Engineer: What is the tyrosine in a loop of the target, just ahead of a leucine?

Analyst: It is part of the site a nanobody addresses on a DUF4878 domain-containing protein from Bacillales. Every structure here is predicted, and every effect comes from comparing computed interfaces, not from measurement.

Engineer: The target sequence is MKRLVTVLLGTIWLAGCGSSGPAVEELDRVPREVEEAIETEHSLQMIDNGTASYLVFRTYLSVKPEFETRGSTLIIDLKEAPPKSDQIKTHVYKVETDWKLDTIETRINGEPAPFAVITSI

The starting nanobody, our first reference, is EVQLVESGGGLVQPGGSLRLSCTASGMVFGIRLMGWYRQAPGNQRELAATIIGGTTKYYADSVKGRFTISRDKNTVYLQMNSLKPEDTAVYYCHLIIQRGLRIPESYWGQGTQVTVSS

Modelled complex:
């Protein structure tokens, strides 16, 4: 049976009270076509499949993402914290693009961070 | 090539103080993190203290108020005061660098022993 309590954590955390901002979700399982497009030598990559944009961030540090919508811009601020392991972790954030977004702006620790590569698939 | 040189460990009585230092040399550009992890026998390596970016400091709860981390360019320091037997461990210098838009690189020192014993 579905649990309304689980929706509270995901939905309220992300929800703007107004027009329901875009859904952003860190994925536990990455779609195969997205995973195959990841270029592992880059720290920050965007992959777009026509229905969603996937922000890929590879780092040793732990990541605490913060999200903010300003007009048609989604700001994703990747706040880094001390690493919990000695391994690079690949974080993938799915952004639904059927919402009316013009731009996704990425920051690392508050500073604007350019994508090394943007891939359409 | 990046090298980490640690110093300052040793044997000290409970309540004593030690100051660890670690200098990064070589092709050290884009320092993202410098800090200290520690590992006691039989335990996993755990955070002691670290600096992310230029100024953001993190401490393990077990050392807050007793340890102070600081950084001057390519050298990170850990001032350890009011030392307890539970602080006995090998302390490893940790460096993460990022060159432009490439994946970050992680480096560890060889470790320096800190022993707090009567």
């Amino acid at each position: 049976m579905k649990r309304l309590v689980t929706v509270l954590l995901g939905t309220i955390w992300l929800a703007g009270c107004g027009s329901s901002g875009p859904a952003v979700e860190e994925l536990d399982r990455v779609p195969r076509e997205v995973e195959e497009a990841i270029e592992t030598e880059h720290s920050l990559q965007m992959i777009d499949n026509g229905t969603a944009s996937y922000l890929v961030f590879r780092t040793y540090l732990s990541v605490k993402p913060e999200f903010e919508t300003r007009g048609s811009t989604l700001i994703i601020d990747l706040k880094e914290a001390p690493p919990k392991s000695d391994q690079i972790k690949t974080h993938v954030y799915k952004v639904e693009t059927d919402w009316k977004l013009d731009t996704i702006e990425t920051r690392i620790n508050g500073e604007p961070a350019p994508f090394a590569v943007i891939t359409s698939i | 090539e990046v090298q980490l040189v640690e110093s300052g460990g040793g044997l000290v009585q409970p309540g004593g103080s030690l100051r660890l230092s670690c200098t990064a040399s070589g092709m050290v550009f884009g320092i993202r993190l410098m800090g200290w992890y520690r590992q006691a026998p039989g335990n996993q390596r755990e955070l002691a203290a670290t600096i992310i970016g230029g100024t953001t400091k993190y401490y393990a709860d077990s050392v807050k108020g007793r340890f102070t981390i600081s950084r001057d360019k390519n050298t990170v320091y850990l001032q350890m005061n009011s030392l307890k037997p539970e602080d006995t461990a090998v302390y490893y210098c940790h460096l993460i660098i990022q060159r432009g838009l490439r994946i970050p690189e992680s480096y560890w020192g060889q470790g320096t022993q800190v022993t707090v014993s009567s």

Numbering runs sequentially along each chain. The nanobody's Y58, in CDR2, hydrogen-bonds to the backbone of target E80 and lies against A81 and P82. Does Y58T leave binding intact?

Analyst: No, predicted binding is greatly impaired. The mutant cannot be placed reliably on the target. Threonine probably lacks the ring's reach and its flat face for the proline.

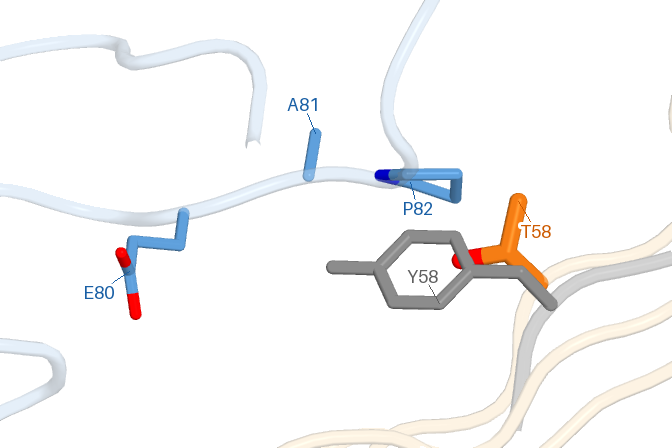
Y58T beside target E80, A81 and P82, with the old side chain gray, the new one orange and target residues blue. Dashes in these pictures mark polar contacts in a single prediction; the description keeps to bonds found in a majority of the models.

Engineer: I96, in CDR3, touches target Y60 and L61. Is I96V worse at binding than the reference?

Analyst: Yes, it is predicted to be far worse, with no dependable binding geometry. Losing just a methyl group may loosen a close hydrophobic fit.

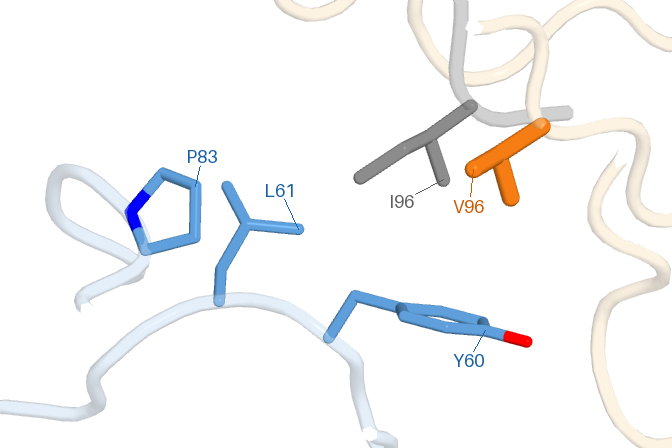
I96V with target Y60, L61 and P83.

Engineer: I103, in CDR3, has a backbone-to-backbone hydrogen bond with target E41 and touches R58 and I88. Does I103L lose or gain affinity?

Analyst: Neither, by prediction. Leucine meets target E41, H42, R58 and I88, but the backbone bond goes, as does the one between nanobody L101 and target S43. The added contact may offset those losses.

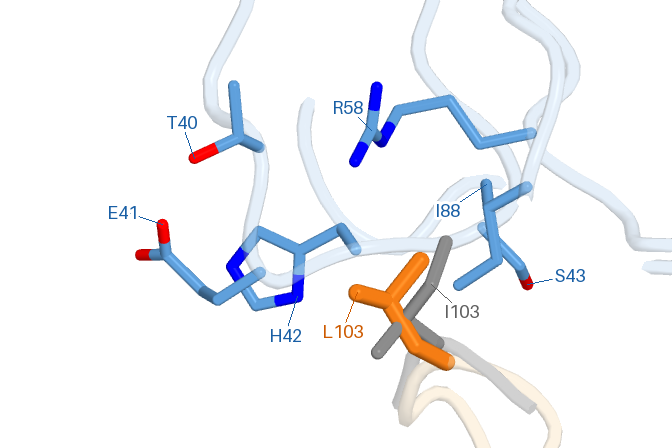
I103L with target E41, H42, R58 and I88.

Engineer: Does Y58N, replacing the ring against target E80, A81 and P82, compromise recognition?

Analyst: Yes, predicted recognition suffers, and the placement is uncertain. Asparagine can hydrogen-bond but, like threonine, probably cannot cover the same surface.

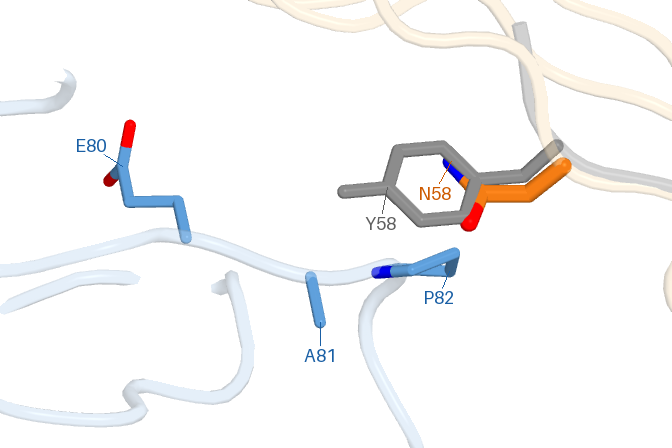
Y58N with target E80, A81 and P82.

Engineer: I103V shortens the side chain touching target R58 and I88. How should it rank?

Analyst: Above the reference in predicted binding, so it takes over. Valine keeps the backbone bond to target E41 and touches E41 and I88, leaving R58. Nanobody L101 gains a further hydrogen bond to target S43, and nanobody P104 meets target T59. The smaller side chain may let CDR3 settle closer.

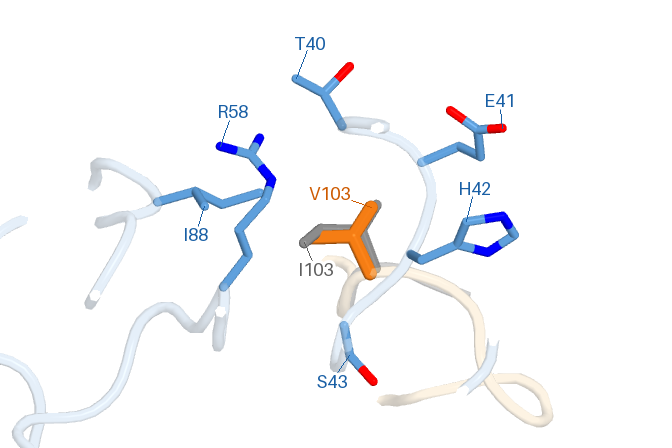
I103V with target E41, S43, R58 and I88.

Engineer: Is I96H, at the contact with target Y60 and L61, an improvement?

Analyst: No, it is a large predicted regression, without a credible docked arrangement. A polar ring probably fits this hydrophobic spot poorly.

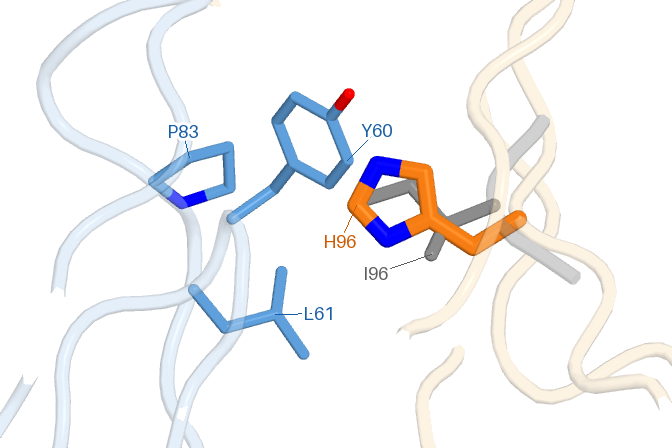
I96H with target Y60, L61 and P83.

Engineer: L101, in CDR3, bonds through its backbone to target S43 and rests on P114 and A116. Does L101N leave binding intact?

Analyst: No, modelled binding weakens. Asparagine keeps the bonds to target S43 and the A116 contact but loses P114, suggesting that leucine's nonpolar surface matters.

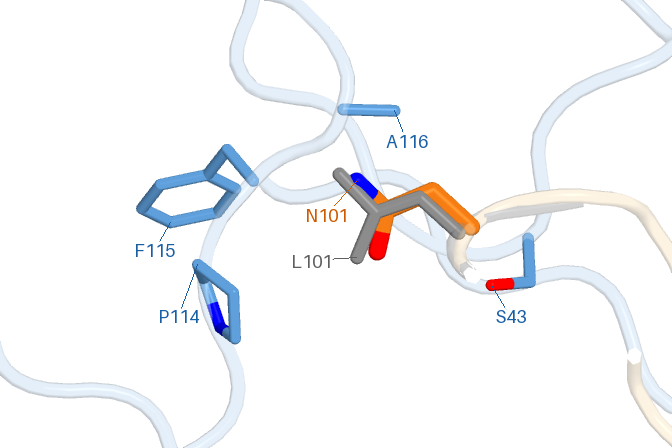
L101N with target S43, P114 and A116.

Engineer: L33, in CDR1, touches target L61 and P83. Is L33W worse than the reference?

Analyst: Yes, far worse in the prediction, and no trustworthy complex emerges. Tryptophan is probably too bulky here.

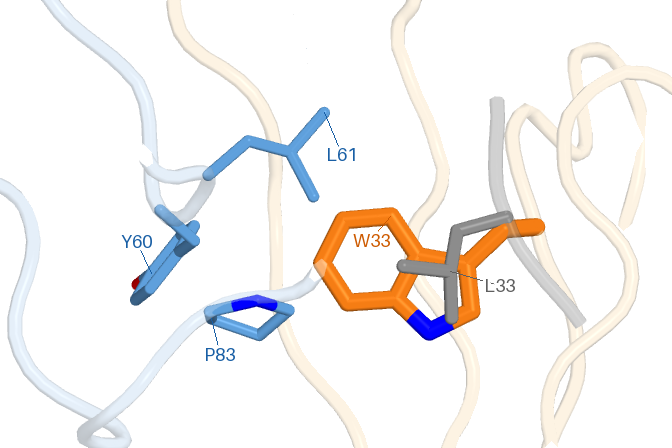
L33W with target Y60, L61 and P83.

Engineer: P104, in CDR3, lies against target T59 and Y60. Does P104Q lose or gain affinity?

Analyst: It gains predicted affinity and becomes the reference. Glutamine keeps those contacts and adds hydrogen bonds to target T59 and the backbone of Y60. It likely satisfies polar groups that proline, with no hydrogen to donate, cannot.

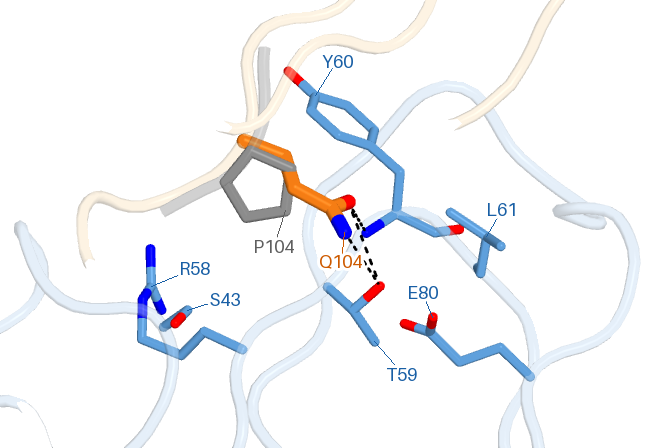
P104Q with target T59, Y60 and L61.

Engineer: F29, in CDR1, has no persistent contact with the target. Does F29S compromise recognition?

Analyst: No, predicted recognition improves, and the swap is carried forward. Serine makes no lasting contact either, so the contacts do not explain the gain.

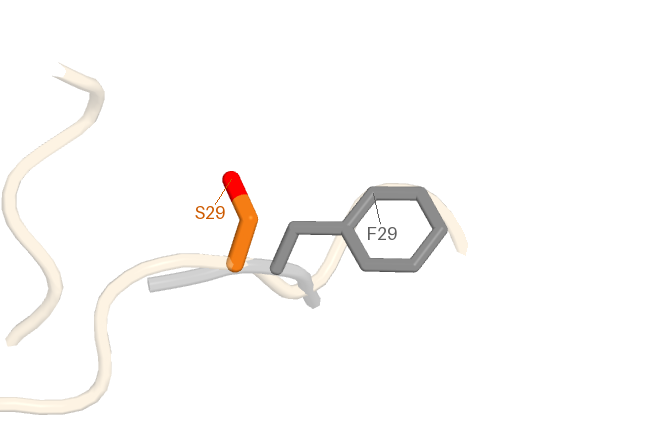
F29S, with no target residue close enough to draw.

Engineer: I52, in CDR2, touches target L61, E80, A81 and P82. Where does I52V rank?

Analyst: About level with the reference in the prediction, so I52 stays. Valine gives up only target A81, apparently a dispensable contact here.

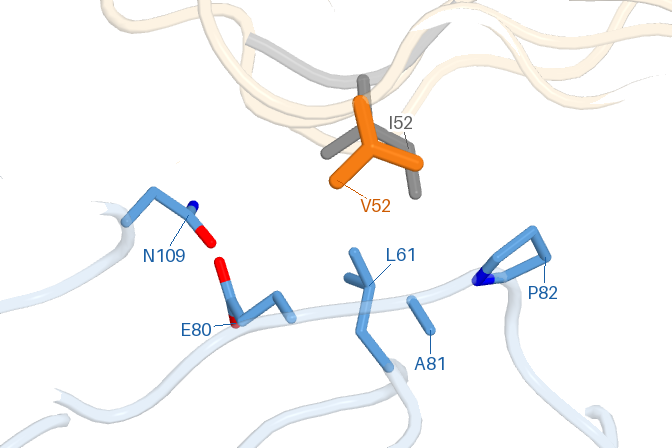
I52V with target L61, E80, A81 and P82.

Engineer: L33A trims the leucine against target L61 and P83. Is that an improvement?

Analyst: No, computed binding is neither better nor worse, and L33 stays. Alanine keeps only target L61. Nanobody Y37 trades its hydrogen bond to the backbone of target P83 for packing, and nanobody R32 adds contact with target E80. This position seems to tolerate a gap better than extra bulk.

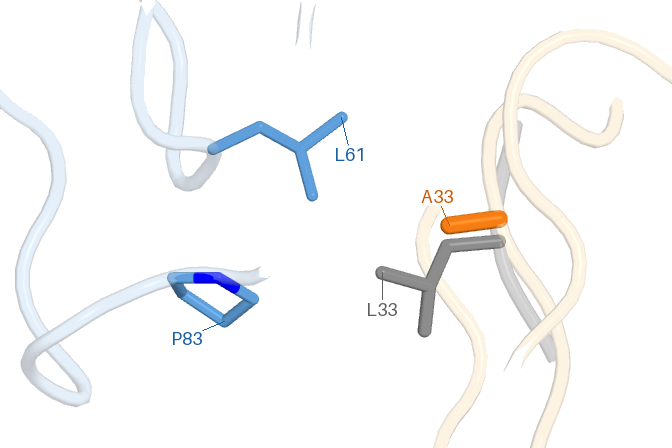
L33A with target L61 and P83.

Engineer: T55, in CDR2, makes no consistent target contact. Does T55S leave binding intact?

Analyst: Yes, predicted binding is essentially untouched, and the reference stands. Serine also stays clear, so the lost methyl probably contributed little.

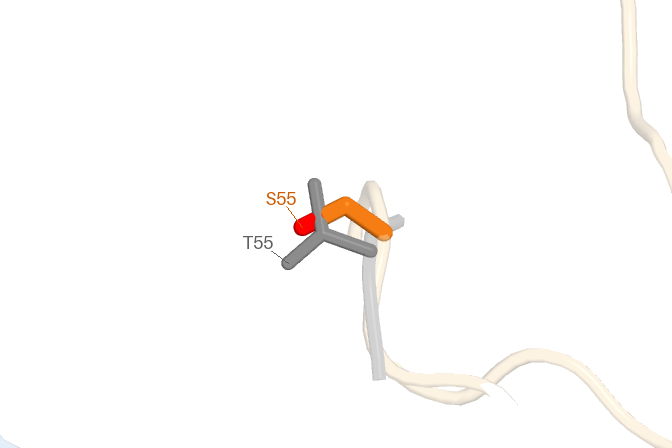
T55S, with no target residue near enough to show.

Engineer: Q104 touches and hydrogen-bonds to target T59 and Y60. Is Q104I worse than the reference?

Analyst: Yes, it is predicted to be much worse. Isoleucine touches both but loses the hydrogen bonds. Nanobody L33 also leaves target P83 and nanobody I96 leaves target Y60, while nanobody V103 meets target R58. As with proline, missing polar bonds are a likely cost, and the branched side chain may also displace neighbours.

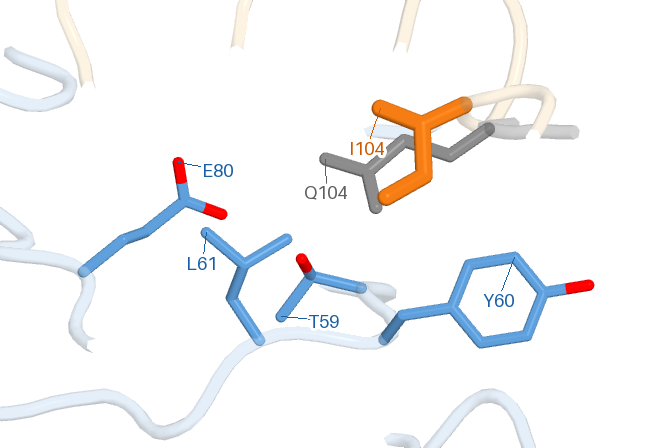
Q104I with target T59, Y60 and L61.

Engineer: Q98, in CDR3, hydrogen-bonds to target S43. Does Q98V lose or gain affinity?

Analyst: Neither is predicted, so Q98 remains. Valine has no regular target contact, which suggests that this bond adds little.

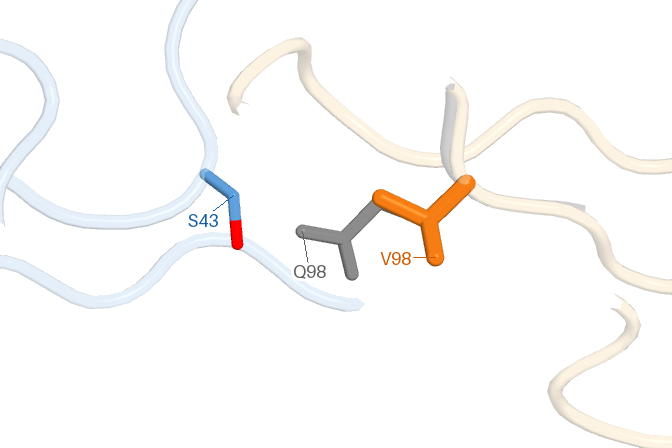
Q98V with target S43.

Engineer: I96L moves the branch point of the side chain against target Y60 and L61. Does it compromise recognition?

Analyst: Yes, severely in the prediction. Leucine still touches both, but nanobody L33 loses target L61, while nanobody V103 picks up target R58. Taken with valine and histidine, this suggests that isoleucine's exact shape matters.

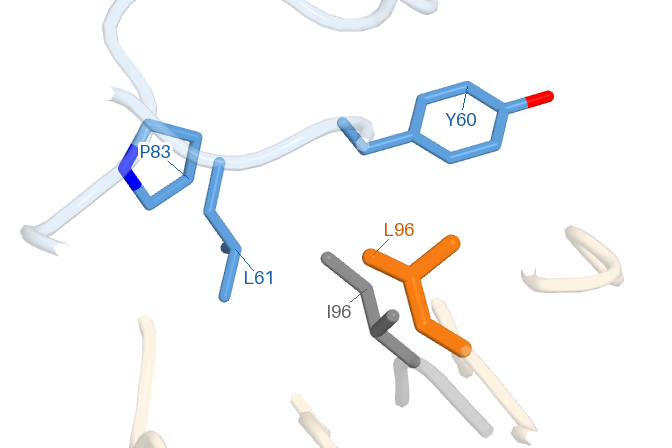
I96L with target Y60, L61 and P83.

Engineer: V103 bonds to the backbone of target E41 and touches E41 and I88. How should V103R rank?

Analyst: Below the reference in predicted binding. Arginine keeps the same contacts, so they do not explain the drop. A long, positive side chain may be unwelcome near target R58.

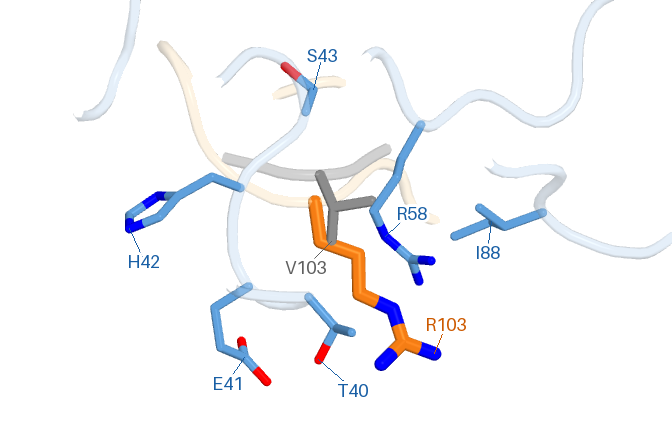
V103R with target E41, R58 and I88.

Engineer: Which design comes out best overall?

Analyst: The one carrying I103V, P104Q and F29S: EVQLVESGGGLVQPGGSLRLSCTASGMVSGIRLMGWYRQAPGNQRELAATIIGGTTKYYADSVKGRFTISRDKNTVYLQMNSLKPEDTAVYYCHLIIQRGLRVQESYWGQGTQVTVSS

Its predicted binding is far better than the start's, though confidence in the modelled interface is only moderate.

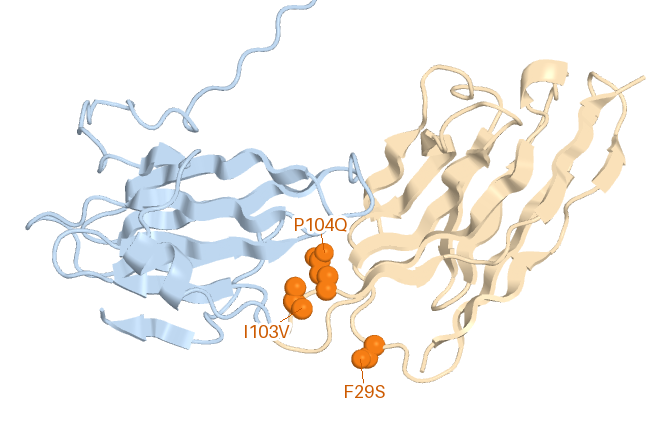
The final complex, with the target pale blue, the nanobody pale orange and the changed side chains as orange spheres.

Engineer: What does this target want from a binder?

Analyst: The predictions favor isoleucine at nanobody position 96 against target Y60 and L61, with glutamine at 104 hydrogen-bonding to target T59 and Y60. They favor tyrosine at 58 over target A81 and P82, probably for its ring, since its bond to E80 is absent from the final model. CDR3 does best with a compact valine at 103 and a nonpolar leucine at 101, their backbones bonded to target E41 and S43. Away from the contacts, serine is preferred to phenylalanine at 29.

Nanobody positions 33, 52, 55 and 98 tolerate the smaller residues tried. The predictions disfavor reshaping 96, short polar residues at 58, tryptophan at 33, asparagine at 101, arginine at 103 and isoleucine at 104.